# Reshaping a nanobody interface, swap by swap

The target was an inositolphosphotransferase Aur1/Ipt1 domain-containing protein from Frankiaceae.

Target sequence: MTAPTAGPTRVGVHIAEDIDYYASPLGDPEIVAEERRHFADGTWTAYLLCTVVECPHCGHHYTTDALAGVVVETTSLVDAIVWADDPSLADADDYLHEQIRDLIDTEQANPTPPTEWVPLPVP

Starting nanobody, numbered sequentially along the chain: QVQLQESGGGLVQAGGSLRLSCAASGQISRIYEMGWFRQAPGKEREFVALIYWSLSTTYYADSVQGRFTISRDNAETTVYLQMNSLKPEDTAVYYCAAEVRVVREGSEYEVYWGQGTQVTVSS

This is the structural model for those sequences.
Amino acid sequence: MTAPTAGPTRVGVHIAEDIDYYASPLGDPEIVAEERRHFADGTWTAYLLCTVVECPHCGHHYTTDALAGVVVETTSLVDAIVWADDPSLADADDYLHEQIRDLIDTEQANPTPPTEWVPLPVP
Amino acid sequence: QVQLQESGGGLVQAGGSLRLSCAASGQISRIYEMGWFRQAPGKEREFVALIYWSLSTTYYADSVQGRFTISRDNAETTVYLQMNSLKPEDTAVYYCAAEVRVVREGSEYEVYWGQGTQVTVSS
Repeated sequence: MTAPTAGPTRVGVHIAEDIDYYASPLGDPEIVAEERRHFADGTWTAYLLCTVVECPHCGHHYTTDALAGVVVETTSLVDAIVWADDPSLADADDYLHEQIRDLIDTEQANPTPPTEWVPLPVP
Repeated sequence: QVQLQESGGGLVQAGGSLRLSCAASGQISRIYEMGWFRQAPGKEREFVALIYWSLSTTYYADSVQGRFTISRDNAETTVYLQMNSLKPEDTAVYYCAAEVRVVREGSEYEVYWGQGTQVTVSS
């Protein structure tokens, strides 16, 4: 291994659809039906957010945490990684970006040891 | 641990109003949703209202639609139930419930319940 001095571990969040999400556990049958209509017409999406680290030596991506069932109004961010250093992350103030920042902040405050990194699946 | 504390219950005449509060505290990393349920003596607990932290949409049971309003205060992790035009059939113990993620490795959401607050509507 003869790489130059590596930069810091890069942290971000991978955004995917939570395909296993069904409905709010607090909803009665009528509420569940209304939620399912929003998912069916695409106005709501349940997201799966995975904290991602990029190995500074190899450039591969790994996950260190996951947050499932993040239901918001549908956005165009699906299948993307939002990195901690993305300038747009500091400006956004919606719920989805709040969760992204919280995941990044948690990982940065208490970095996951590389022995616990899980490879990020590719499609 | 997560604790939910209801307050604001009491005795009120029919046609009156009450405002219930539920404050969530403890090792909460994220709140997904909070709701209100009620149970009259000898009856099953029933859904009253639900609010998501991520969405502007709220849900209500048919029996309270137009009379009750659920709202929240993100800064204090608190949900409210404004109850107007109260009827004797609204008499019940009102319970707060929350779907939250606690601080722990790999956790999914968990549902917590308050101990309830009595609402009595006299005719």

All structures here were modeled, so every effect on binding is a prediction rather than a measurement.

## CDR1 beside the target strand

The first design made the swap Y32->N in CDR1, where the tyrosine had rested against target V70. Compared with the starting nanobody, it was predicted to enhance affinity, and it became the template, the best design so far and the base for further swaps. N32 only grazed target G69, V71 and Y95, while binder R101 gained a hydrogen bond to the backbone of target A68. Removing the ring may have let CDR3 settle against this strand.

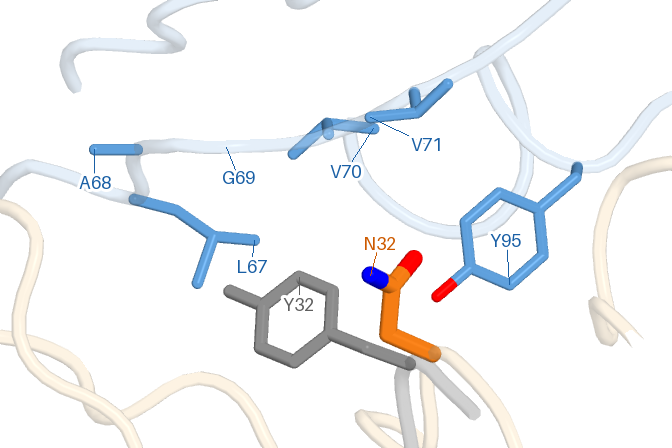
Y32->N near target G69, V70, V71 and Y95, with the old side chain gray, the new one orange and target residues blue. The close-ups each come from a single predicted structure, whose polar contacts are dashed; the discussion ignores those that don't recur across predictions.

## CDR2 at target W44 and CDR3 along target D65 to G69

In L55->V + V103->T, the CDR2 leucine had touched target W44, V72 and E73, and the CDR3 valine had touched target D65. Relative to the template, the pair seemed to favor complex formation in the model, and both swaps were carried forward. V55 still met target W44 and V72, while T103 spread across target D65, A66 and L67. A hydroxyl plausibly suited the aspartate better than a methyl did, though either swap could have supplied the gain.

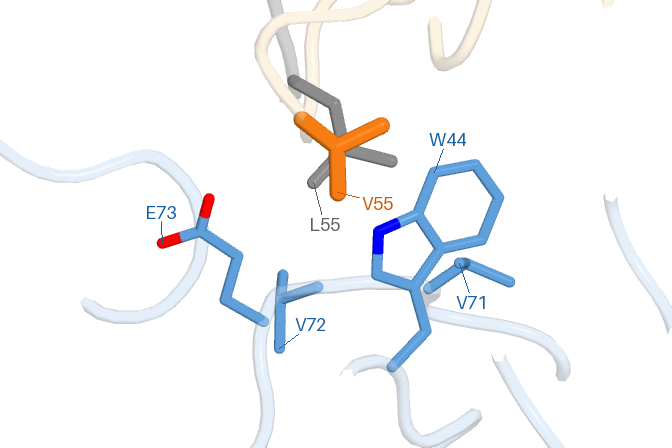
L55->V beside target W44, V71, V72 and E73.

V55->N put an amide in place of the valine lying against target W44 and V72. This variant was computed to be a far weaker binder than the template. N55 kept only a glancing contact with target W44, and binder A97 lost target L26. A polar group was probably a poor partner for this hydrophobic patch.

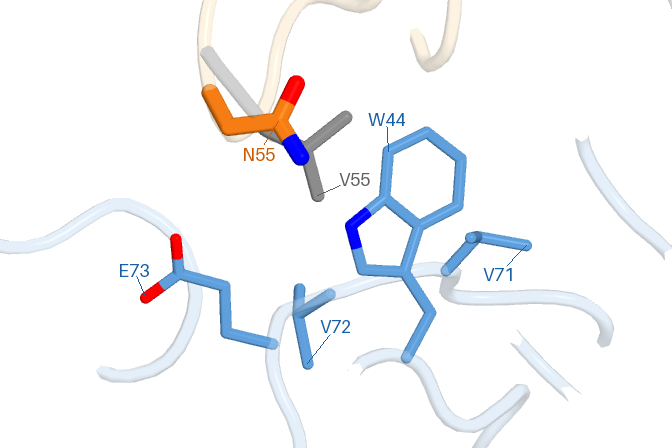
V55->N beside target W44, V71, V72 and E73.

R101->D + V102->Y altered neighbors in CDR3. The arginine had lain on target L67 and G69 and hydrogen-bonded to the backbone of A68 and G69, while the valine had skimmed target A66 and L67. The pair was predicted to reduce affinity compared with the template. D101 hydrogen-bonded to target Y95 and Y102 paired its backbone with that of target A68, but binder R30 lost its salt bridge to target D102. The new bonds apparently did not repay those lost, and added negative charge may have suited this acidic target poorly.

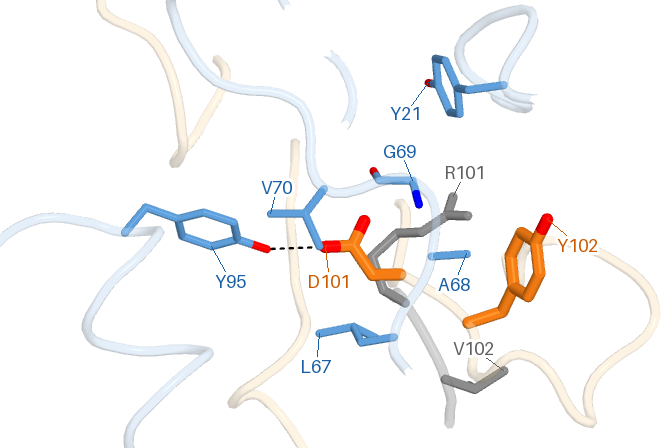
R101->D + V102->Y near target L67, A68, G69 and Y95.

T103->G + Y109->F replaced the threonine covering target D65, A66 and L67 and the CDR3 tyrosine on target P25. In the model, these swaps seemed to disfavor complex formation. F109 retained the proline contact, but G103 hardly reached the strand. Losing the threonine's packing was the likelier cost, even though binder R104 gained a salt bridge to target D65.

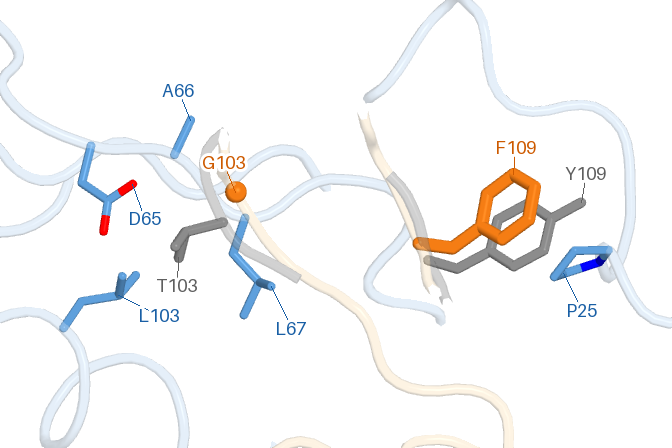
T103->G + Y109->F near target P25, D65, A66 and L67.

V102->Y was then made alone, at the valine that had only brushed target A66 and L67. The variant was expected to bind more weakly than the template. The tyrosine brushed the same two residues, so the contacts did not explain the loss.

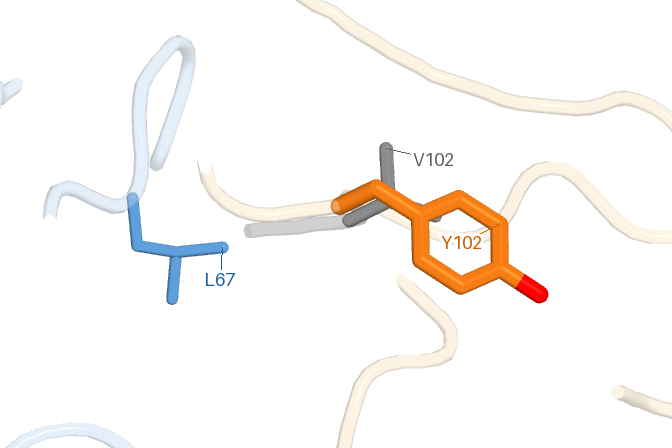
V102->Y beside target L67.

T57->S + E108->D shortened a CDR2 threonine touching target W44 and a CDR3 glutamate that touched target A68 near the like-charged D18. The pair was predicted to preserve affinity, and the template stayed as it was. Both shorter residues kept their packing partners, and position 108 no longer sat close to target D18. Any relief may have been offset by binder L50 and A97 slipping off target L26.

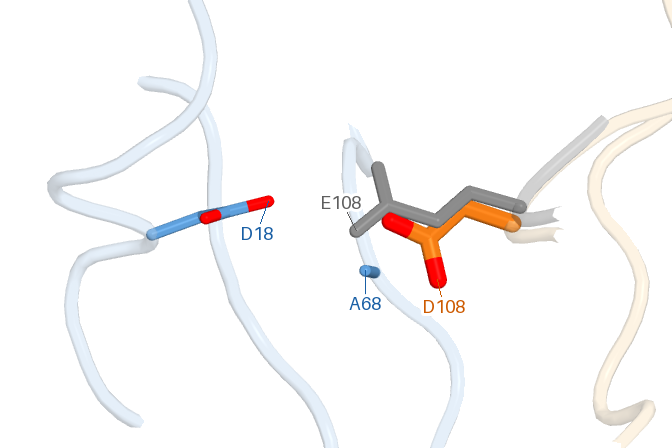
E108->D near target D18 and A68.

## The CDR2 turn at target V71 to E73

In S54->G + S56->T, the first serine had hydrogen-bonded to the backbone of target V71 and touched target Y95, while the second had no lasting contact. Relative to the template, the modeled pair seemed to favor complex formation, and this design became the new template. G54 made only faint contacts, but the T56 backbone hydrogen-bonded to target E73. Binder V55 added target V71 and E73 to its partners, and binder Y59 reached target W44. Glycine's small size and backbone freedom may have let the turn seat more closely, although neither swap was tested alone.

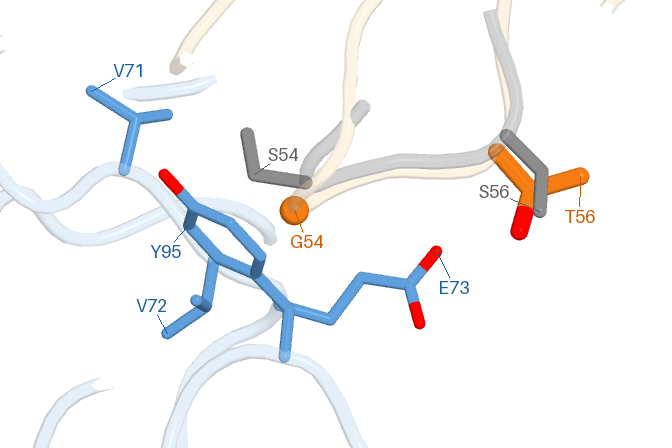
S54->G + S56->T beside target V71, V72, E73 and Y95.

M34->F + V55->I enlarged a CDR1 methionine that scarcely met target L26 and the valine nestled among target W44, V71, V72 and E73. The variant was computed to be a much weaker binder than the template. F34 gained no contact, I55 lost target E73, and the bond from binder T56 to that glutamate disappeared. The extra methyl may have displaced the turn, or phenylalanine may have strained a position that usually faces the nanobody core.

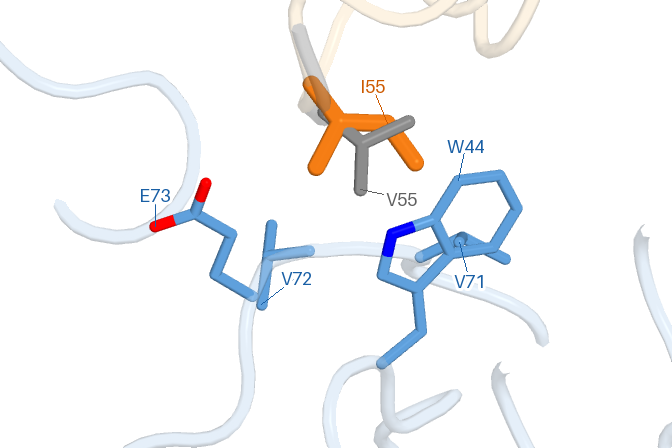
V55->I beside target W44, V71, V72 and E73.

## The target loop at S24 to L26 and the neighboring strand

N32->Y + E33->T restored the original tyrosine where asparagine had grazed target G69, V71 and Y95. It also replaced a glutamate that had hydrogen-bonded to target S24 and touched target L26, close to the like-charged E35. The pair was predicted to reduce affinity sharply. Y32 met target V71, but T33 lost the hydrogen bond and most of the leucine contact. Tyrosine had already fared worse than asparagine here, and losing the glutamate's reach probably added to the cost.

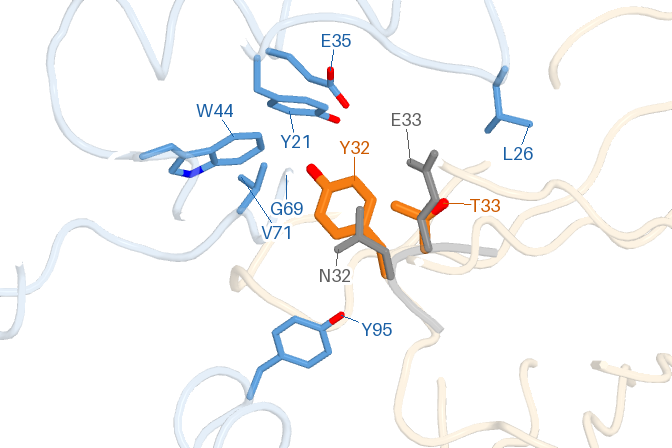
N32->Y + E33->T near target L26, E35, G69, V71 and Y95.

E99->A + R101->L removed two opposite charges from CDR3. The glutamate had leaned on target P25 and L26, and the arginine on target L67 and G69, with a hydrogen bond to the A68 backbone. The swaps seemed to leave modeled complex formation about unchanged and were not kept. A99 held both loop contacts, while L101 lay against target L67, G69, V70 and Q99. Broader nonpolar packing may have made up for the missing hydrogen bond.

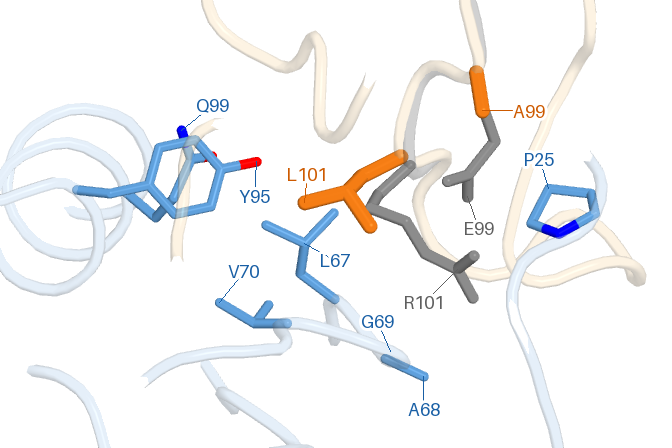
E99->A + R101->L near target P25, L67, G69, V70 and Q99.

N32->T + L50->Q changed the asparagine lightly touching target G69, V71 and Y95 and the CDR2 leucine resting on target L26. This variant was expected to be a weaker binder than the template. T32 remained peripheral, Q50 merely skimmed target S24, I31 and E35, and binder A97 also lost target L26. An amide probably weakened the hydrophobic cradle around that leucine, though the threonine could have contributed.

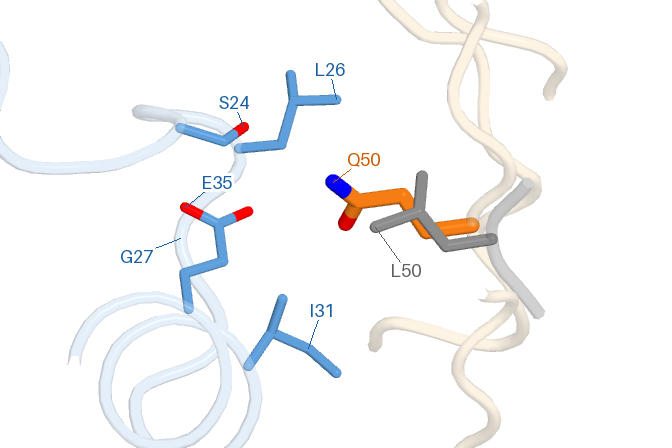
L50->Q near target S24, L26, I31 and E35.

In A97->G + R101->W, the CDR3 alanine had touched target L26, and the arginine had run along target L67 to G69. Compared with the template, the pair was predicted to reduce affinity greatly. G97 scarcely reached the leucine. W101 touched target L67 and A68 and kept the backbone hydrogen bond, but binder T103 lost target D65, and binder R30 switched its salt bridge from target D102 to D65. A gap beside the leucine, a bulky ring shifting CDR3, or both could have been responsible.

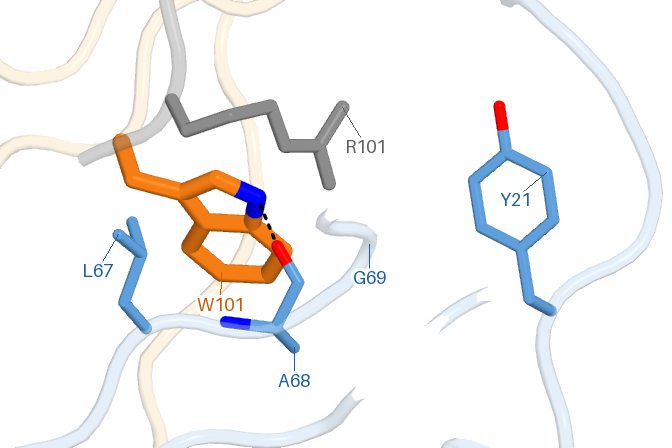
R101->W near target Y21, L67, A68 and G69.

R30->S + L50->G replaced the CDR1 arginine salt-bridged to target D102 and the leucine on target L26. In the model, the swaps seemed to strongly disfavor complex formation. S30 only grazed target Q99, G50 had no consistent partner, and binder T56 and R101 lost their hydrogen bonds to target E73 and A68. Removing a charge pair and a hydrophobic support together probably loosened the whole interface.

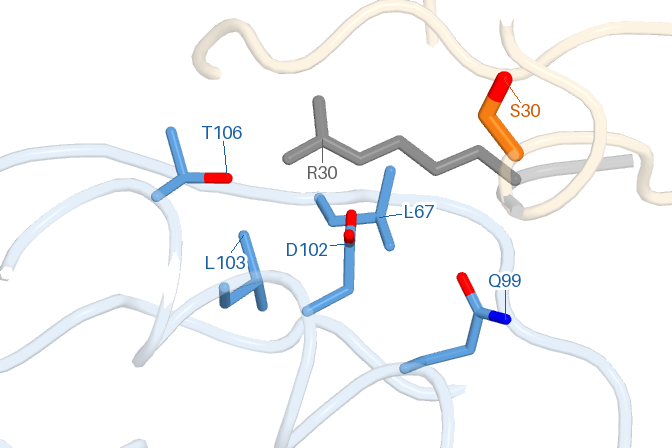
R30->S near target Q99, D102, L103 and T106.

## CDR2 between the target helix and strands

G54->S + Y59->R returned serine to the turn, where glycine had lightly touched target V71 to E73 and Y95, and replaced the tyrosine lying on target I31, E34 and W44. The variant was computed to be a far weaker binder than the template. R59 formed a salt bridge with target E34 and S54 regained its bond to the target V71 backbone, but binder T56 lost its bond to target E73. Serine may have held the turn in a less favorable position.

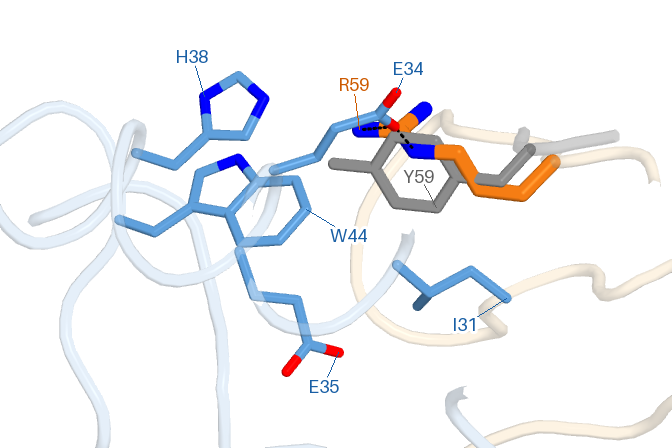
Y59->R beside target I31, E34, H38 and W44.

Y59->R + Y109->F paired the same swap, at the tyrosine on target I31, E34 and W44, with a change to the tyrosine on target P25. This combination was predicted to preserve affinity, and the template was retained. R59 gave up target W44 but made a salt bridge to E34 and a hydrogen bond to H38, while F109 stayed on the proline. Arginine thus looked tolerable, which pointed toward G54->S as the main liability in the preceding design.

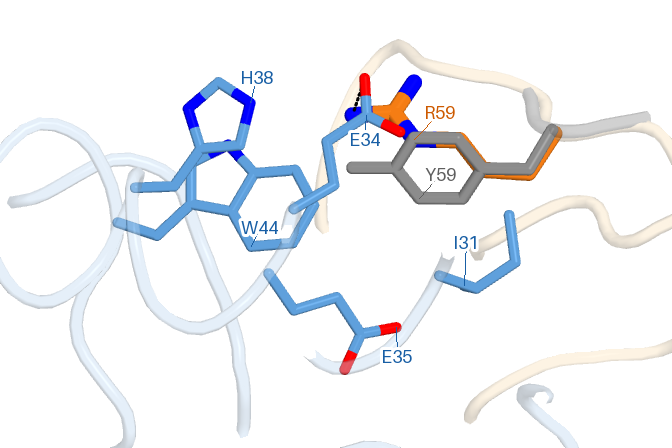
Y59->R with target I31, E34, E35, H38 and W44.

G54->Y placed a ring at the glycine that had skimmed target V71 to E73 and Y95. Relative to the template, it seemed to disfavor modeled complex formation by a wide margin. Y54 lay against target W44, V71 and Y95, but binder V55 lost target V71 and V72, and binder T57 lost target W44. The ring apparently won its contacts by pushing its neighbors away.

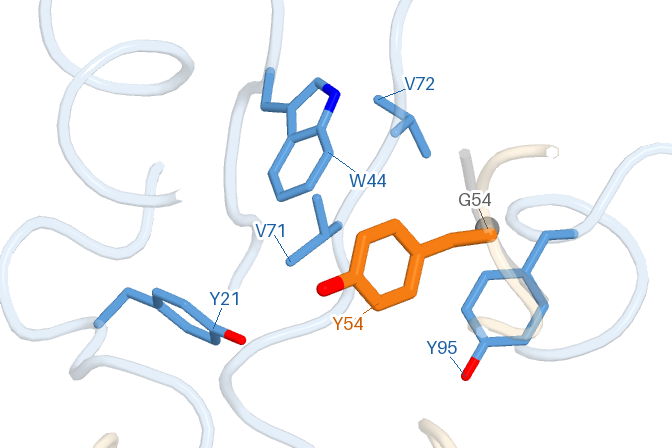
G54->Y near target W44, V71, V72 and Y95.

V55->W enlarged the valine seated among target W44, V71, V72 and E73. This variant was expected to bind far more weakly than the template. W55 retained only target V72, binder T56 lost its bond to target E73, and binder Y59 left target W44. The site probably could not accommodate an indole, however hydrophobic.

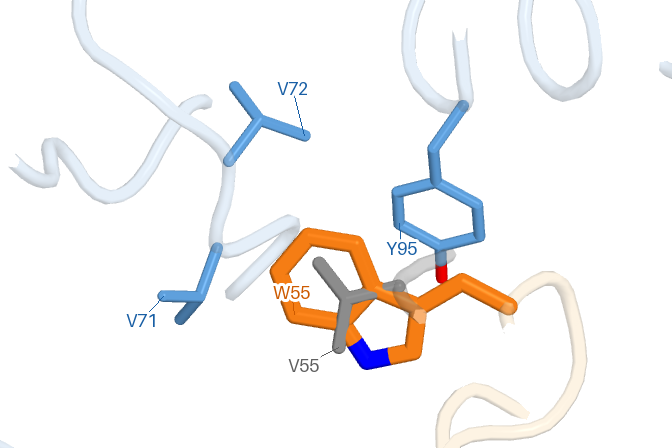
V55->W near target V71, V72 and Y95, with the old binder laid onto the new pose.

## The whole interface

The best design carried Y32->N + S54->G + L55->V + S56->T + V103->T and was predicted to bind far better than the starting nanobody, with a confidently modeled interface.

Final sequence: QVQLQESGGGLVQAGGSLRLSCAASGQISRINEMGWFRQAPGKEREFVALIYWGVTTTYYADSVQGRFTISRDNAETTVYLQMNSLKPEDTAVYYCAAEVRVTREGSEYEVYWGQGTQVTVSS

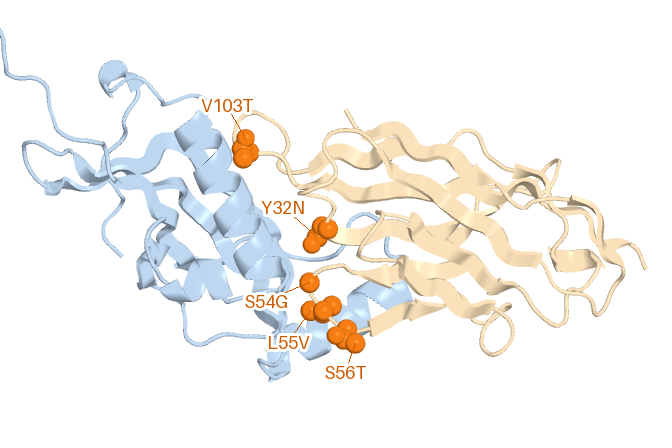
The final complex, with the target pale blue, the binder pale orange and side chains that differ from the start as orange spheres.

The predictions favored a compact CDR2 turn against target W44 and V71 to E73: glycine at binder position 54, valine at 55 and a backbone hydrogen bond from T56. They also favored enclosing target L26 with binder F37, L50, A97 and V111, while E33 bonded to target S24. Along the target strand, the preferred binder residues were asparagine over tyrosine at 32, threonine at 103, and arginine at 101, where leucine was tolerated. Binder R30 paired with target D102, and either tyrosine or arginine at 59 served against the helix bearing target E34. Many of these preferences came from paired swaps and were correspondingly less certain.

The predictions argued against a large ring at binder position 54, 55 or 102 and against asparagine at 55. Less directly, they discouraged aspartate at 101 and shrinking the nonpolar side chains around target L26 or making them polar. New contacts at a swapped residue were a poor guide by themselves, since its neighbors could lose more than it gained.